# A minibinder against a Bacillota nucleotidyltransferase domain

The starting design was an 84-residue minibinder that laid its second and third helices against a nucleotidyltransferase domain-containing protein from Bacillota.

Target sequence, possibly one domain of the protein: MNAQTNEIPQQYREDIDKALRILKAEGCTEVYLFGSLAEGRFNEGSDIDLAVKGCPKGKYYKIFGKLLMELNHSVDLIDLDRKNDFVRYIEQEGALLYVQ

Starting design: PPPPSRRDRAQLLLGVAASQLSSSSTYDQVFALIDAIIDVLRREAAERRRAAGEEEATEEEEEEEEREERRFVVNIIRAWQRLQ

This is the structural model for those sequences.
């Protein structure tokens, strides 16, 4: 994780590191944080909001399910290679924090 | 009676999937169940397109189908986690 993620609580950082290992092992090339953790708005029960590029086609739901089963916090996963209104919104708002 | 709505169909499949879960279900068993149901959902979407004379999903249809699949995965994993 880069220096911008050092402010995140240790429990979340451990889950983010695990998520990175899973995502890279599944073949995703870029991983980003978004949402409250990326913006420094930490609340009890905050979700880990992740966005990815370069993941193998057709594996999204398995990768997402693996994160849900293995992480201790609630997680969301957005595939940035999809071209839909939500992805355009996230990229336009500039809320993505590159992690790896 | 009229066929169930797409949302009603997904709810039925979720109930069937959840009934297969137990506290002893392994990760592989849970994902085998998810795979089977996702295949059903994808087949039904393709059949609806064929009945409408369409060859490929529109961008809107793809977004909705992915949203359905995502919700299904979340709901099944949550159901399994409650049994743990």
């Amino acid at each position: 994780m880069n220096a911008q993620t050092n402010e995140i609580p240790q429990q979340y950082r451990e889950d983010i590191d695990k998520a990175l290992r899973i995502l890279k092992a599944e073949g995703c090339t870029e991983v980003y944080l978004f949402g409250s953790l990326a913006e420094g708005r930490f609340n009890e029960g905050s979700d880990i909001d992740l966005a990815v590029k370069g993941c193998p086609k057709g594996k999204y739901y398995k990768i997402f399910g693996k994160l849900l089963m293995e992480l201790n916090h609630s997680v969301d996963l957005i595939d940035l290679d999809r071209k839909n209104d939500f992805v355009r919104y996230i990229e336009q708002e500039g809320a993505l924090l590159y992690v790896q | 009676p009229p066929p169930p709505s797409r949302r009603d169909r997904a709810q039925l499949l979720l109930g069937v999937a959840a009934s297969q879960l137990s506290s002893s279900s392994t990760y592989d068993q849970v994902f085998a169940l998810i795979d089977a149901i996702i295949d059903v959902l994808r087949r039904e979407a393709a059949e609806r397109r064929r009945a409408a004379g369409e060859e490929e999903a529109t961008e809107e249809e793809e977004e909705e189908e992915e949203r359905e699949e995502r919700r299904f995965v979340v709901n099944i994993i949550r159901a399994w986690q409650r049994l743990q």

On binder helix 2, Y27 and F31 rested against target M69 and its neighbors, while I34, D35 and I38 gathered around target Y61. On helix 3, V73, V74, I77 and W80 covered a largely nonpolar strip formed by target Y61, F64, G65, L68 and M69. Salt bridges joined binder R70 to target D76, and binder E62 and E66 to target R82. All structures and binding effects here, however plausible, were computed rather than measured.

## The early turns of helix 3

The first candidate, E63Y+E66D, likely won on predicted binding against the starting design. Binder Y63 kept the glutamate's contact with target N84 and also reached F86. The shorter D66 preserved the salt bridge to target R82 and added a hydrogen bond to target Y61, while binder V73 gained contact with target F64. Aromatic packing or the new hydrogen bond could have helped, but their shares were not separated. Both replacements were carried forward.

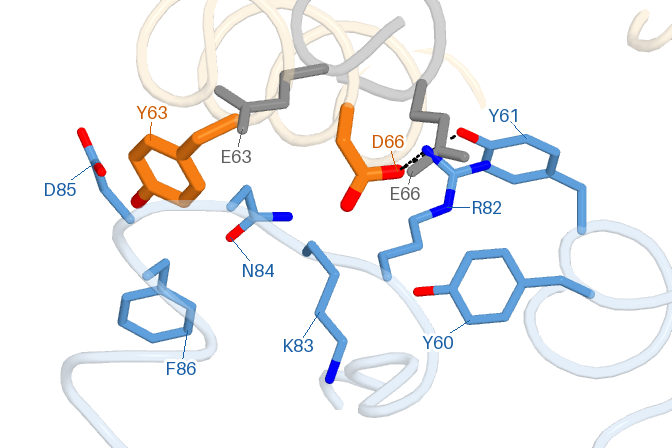
E63Y+E66D near target Y61, R82, N84 and F86, with old side chains in gray, new ones in orange and target residues in blue. Throughout, dashed lines are the polar contacts of just the one model drawn; the text follows the consensus of the predictions, so the two can differ.

## The nonpolar strip

V73S made predicted binding far weaker. The valine had sat against the rings of target Y61 and F64, and with serine the binder could not be placed reliably. A small hydroxyl side chain probably covered those rings too poorly, so V73 stayed.

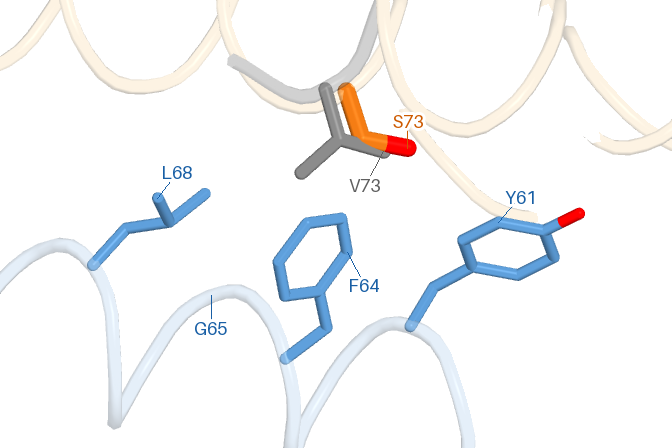
V73S beside target Y61, F64, G65 and L68.

Given Y27Q+V73D, the model expected greatly diminished binding. Binder Y27 had touched target M69 and V73 the two aromatic rings, but the candidate yielded no trustworthy arrangement. Burying a carboxylate at position 73 was a plausible cause, consistent with the serine result, although Y27Q may have contributed. Neither was kept.

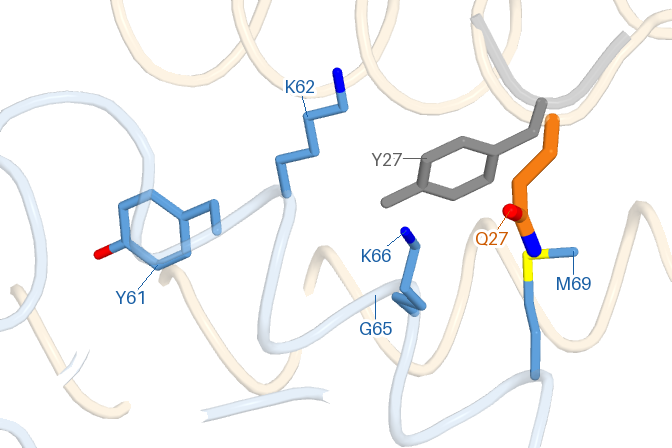
Y27Q near target K62, K66 and M69, with the variant laid onto the earlier design's pose.

In simulations of the complex, the W80D variant was predicted to bind less favorably than the best design so far. The tryptophan had lain against target M69, and with aspartate the binder's placement became uncertain. A short, charged side chain presumably offered the methionine little to pack against. The candidate was dropped.

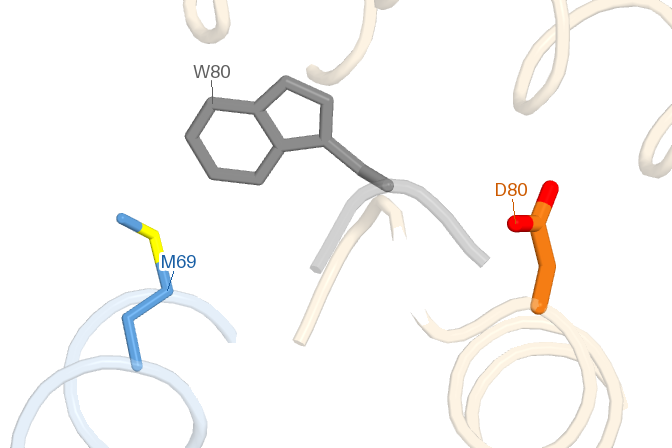
W80D beside target M69, with the variant laid onto the earlier design's pose.

## Around the target's R82 loop

Against the best design so far, E59D+D66N likely tied on predicted binding. Binder D59 retained the salt bridge to target R88 and remained near the like-charged D85, but lost contact with N84. Binder N66 only grazed target Y61 and R82, giving up the aspartate's hydrogen bond and salt bridge. Those bonds apparently counted for little overall, and the pair was not adopted.

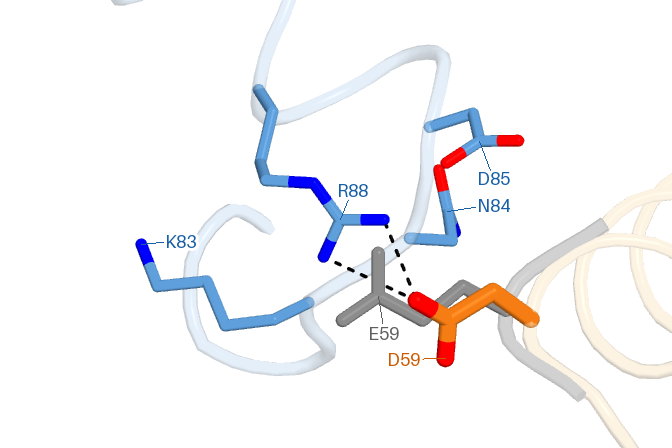
E59D among target K83, N84, D85 and R88.

D66F made computed binding essentially no different. The phenylalanine exchanged polar bonds to target Y61 and R82 for packing against Y60 and Y61. Together with the asparagine result, this suggested a tolerant position. D66 remained.

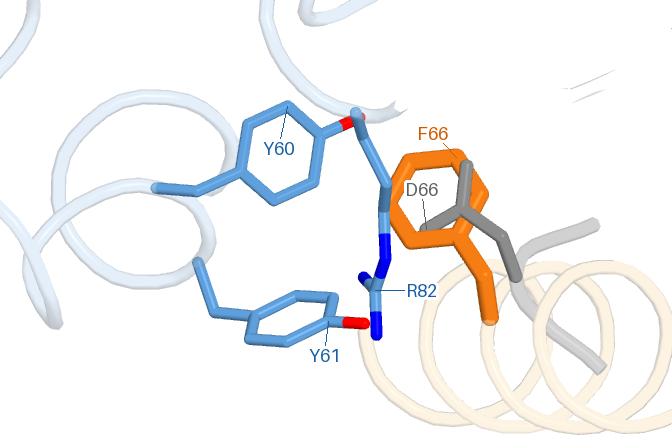
D66F beside target Y60, Y61 and R82.

## The target's central helix and neighboring strand

With V74R, the model expected improved binding. The valine had contacted target F64 and L68. Arginine still lay along L68, but also reached the target's strand, forming a hydrogen bond to the V75 backbone and a salt bridge with D76. Its hydrocarbon stem and charged tip seemed suited to this border between nonpolar and polar surface. V74R was carried forward, although binder D66 lost its hydrogen bond to target Y61.

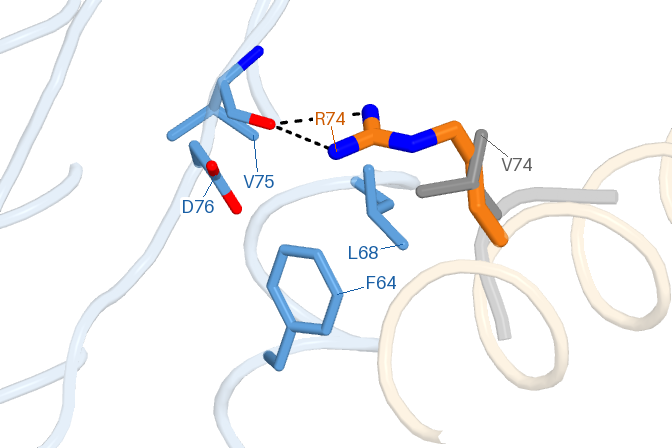
V74R with target F64, L68, V75 and D76.

In simulations, the F31D+Q81Y variant was predicted to bind far less favorably than the best design so far, and in a different pose. Binder F31 had covered target Y61, K62 and G65, whereas D31 bonded to Y61 and R82. Binder Q81 had only brushed target L68 and M69, whereas Y81 spread over K62, G65, K66 and M69. These new contacts belonged to a rearranged interface and apparently did not make up for the original fit. Neither replacement could be blamed alone, and both were discarded.

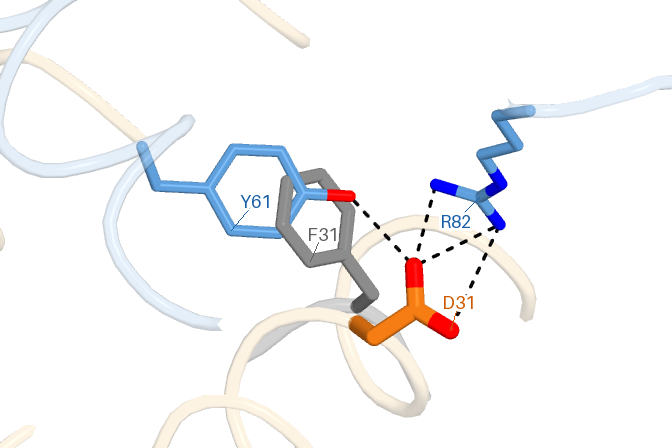
F31D near target Y61 and R82, with the old binder laid onto the new pose.

V73I likely tied with the best design so far on predicted binding. Isoleucine met target Y61 and F64 just as valine had. The position appeared to need a nonpolar side chain but to gain nothing from an extra carbon, so valine was retained.

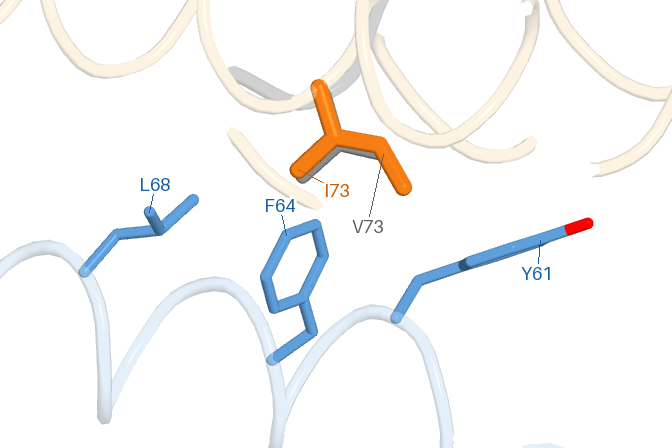
V73I against target Y61, F64 and L68.

## The two ends of the interface

W80Y made predicted binding stronger. Tyrosine leaned on target M69 as tryptophan had, while binder I77 gained contact with that methionine and binder F31 lost contact with target Y61. The smaller ring may have let the helix settle more snugly, though the contacts did not clearly explain the gain. Y80 was carried forward.

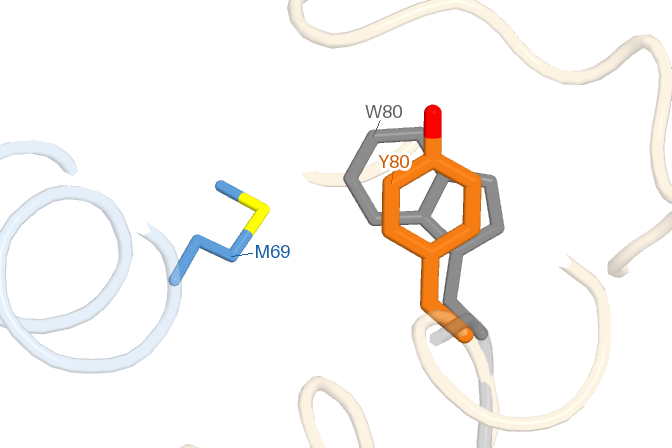
W80Y next to target M69.

Given E59T+E62Y, the model expected diminished binding. The binder glutamates had formed salt bridges with target R88 and R82, respectively. T59 instead hydrogen-bonded to target D85, and Y62 found no lasting partner. Binder E69 also lost a salt bridge to target R82, and packing along that loop thinned. Removing two negative charges near the target's arginines probably hurt, though the individual costs were unresolved. The pair was set aside.

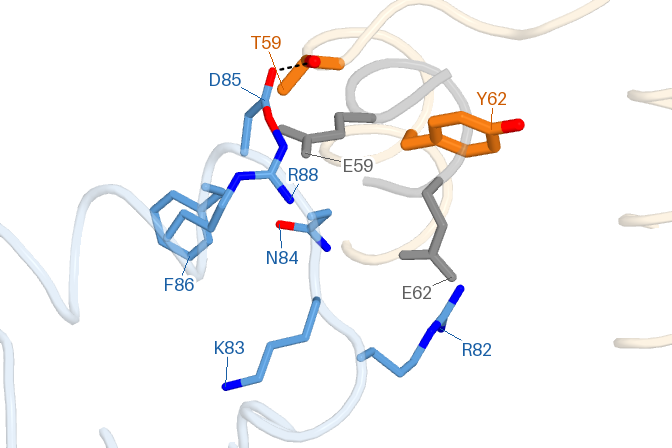
E59T+E62Y near target R82, N84, D85 and R88.

In the simulated complex, the Y27T variant was expected to bind about as favorably as the best design so far. Tyrosine had by then been touching target K66 and M69, and threonine kept only M69. The ring therefore seemed dispensable, but with no gain the replacement was not kept.

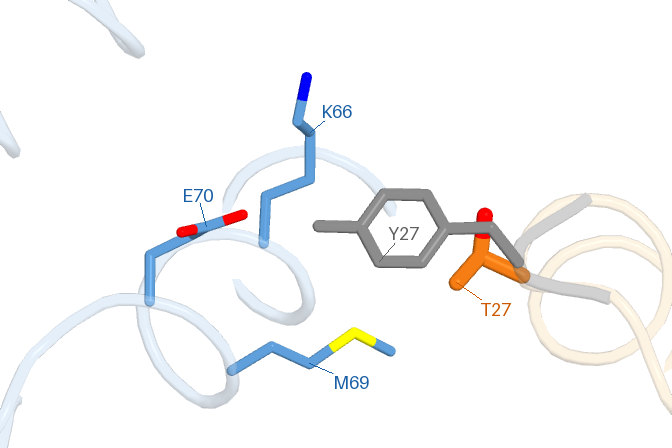
Y27T beside target K66, M69 and E70.

## The nonpolar strip and its acidic borders

Against the best design so far, R70K+Q81K likely won on predicted binding. Binder K70 preserved the arginine's contact with target F64 and salt bridge with D76, adding packing against Y60 and a hydrogen bond to the L77 backbone. Binder K81 stayed against target M69, as glutamine had, and donated hydrogen bonds to the L68 and M69 backbones. Binder D35 also engaged target Y61 and K62. Flexible lysines can reach exposed backbone carbonyls, which may have helped at either site. Both were carried forward.

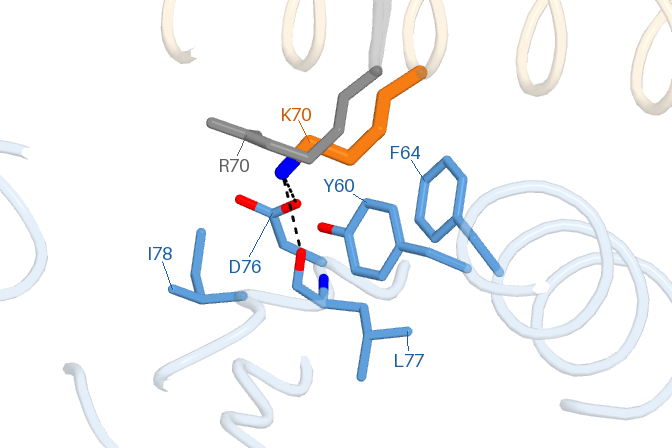
R70K with target Y60, F64, D76 and L77.

Y27K made modelled binding stronger. Lysine maintained the contact with target M69 and turned the tyrosine's hydrogen bond with target E70 into a salt bridge. Since neutral threonine had merely tied, the positive charge was the likely benefit, although contacts with target Y61 also shifted from binder D35 to D66. K27 was kept.

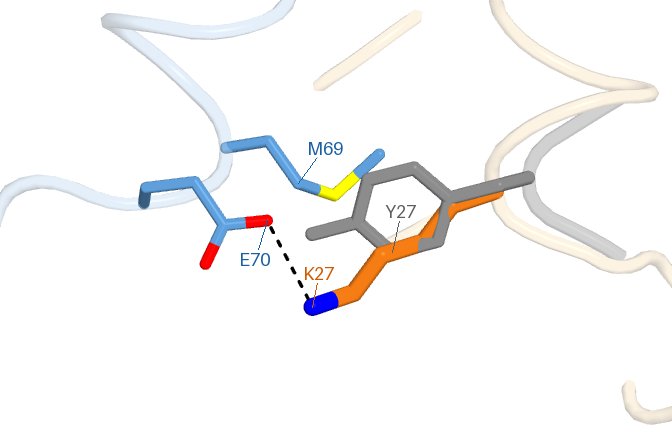
Y27K beside target M69 and E70.

For R74I, the model expected sharply diminished binding. Isoleucine preserved the arginine's packing against target F64 and L68, but could form neither the hydrogen bond to the V75 backbone nor the salt bridge with D76. Like the earlier comparison with valine, this pointed to the polar bonds as arginine's advantage. R74 stayed.

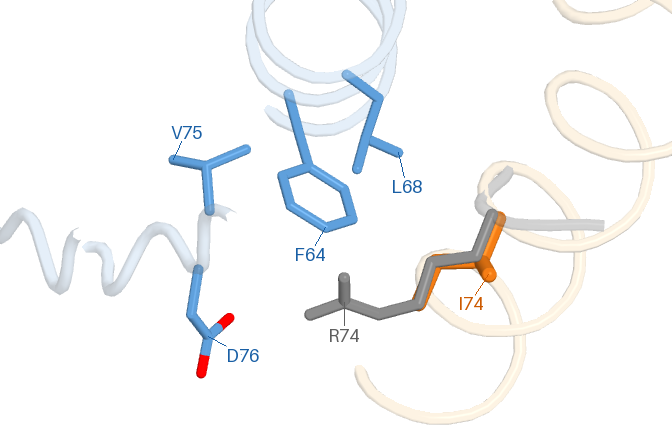
R74I with target F64, L68, V75 and D76.

In simulations, the E69R+I77V variant was predicted to bind about as favorably as the best design so far. Binder R69 still touched target Y61 but lacked the glutamate's hydrogen bond. The smaller V77 held on to target L68 and M69 while losing G65. These changes were either minor or offset each other, and the pair was not adopted.

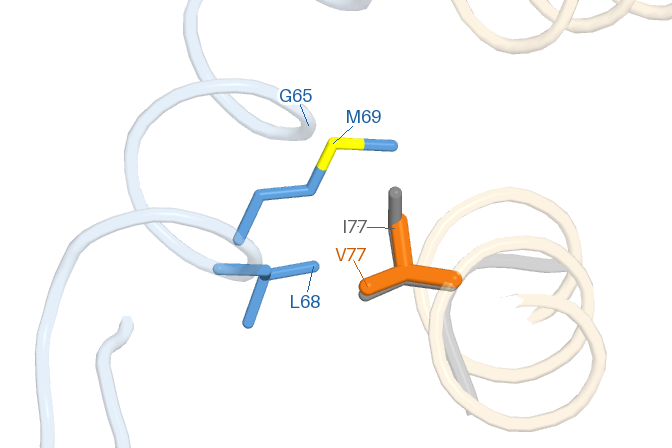
I77V near target G65, L68 and M69.

## The whole interface

The best design overall carried Y27K+E63Y+E66D+R70K+V74R+W80Y+Q81K. Its predicted binding was far better than that of the starting design, and its interface was modelled with confidence.

Final design: PPPPSRRDRAQLLLGVAASQLSSSSTKDQVFALIDAIIDVLRREAAERRRAAGEEEATEEEEYEEDREEKRFVRNIIRAYKRLQ

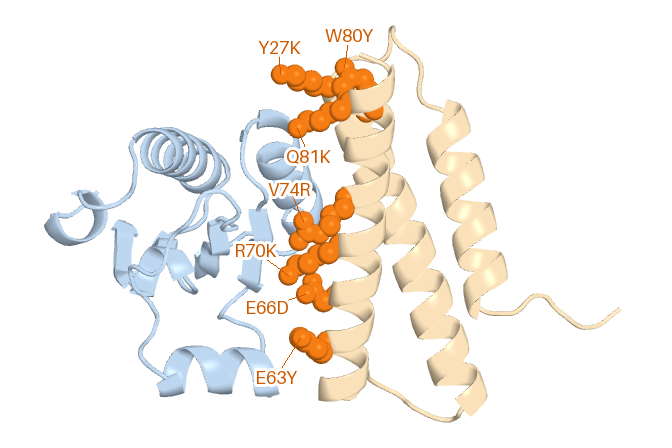
The whole final complex, with the target in pale blue, the binder in pale orange and side chains that differ from the start as orange spheres.

The predictions favored a binder that covered the target's strip from Y61 to M69 with nonpolar side chains. Binder position 73 called for valine or isoleucine against target Y61 and F64, and position 80 for an aromatic ring against target M69, with tyrosine preferred to tryptophan. Binder F31, I34, I38 and I77 completed that cover.

Around the strip, they favored long, positively charged side chains: above all binder R74, reaching target D76 and the adjacent backbone, and also K27, facing target E70. Binder K70 and K81 were favored as a pair, as were Y63 and D66, although position 66 accepted quite different chemistry. Near target R82 and R88, the preference was for keeping acidic residues at binder positions 59 and 62.

The predictions argued against small polar or acidic residues at binder position 73, aspartate at 80, purely nonpolar residues at 74, and the combination F31D+Q81Y.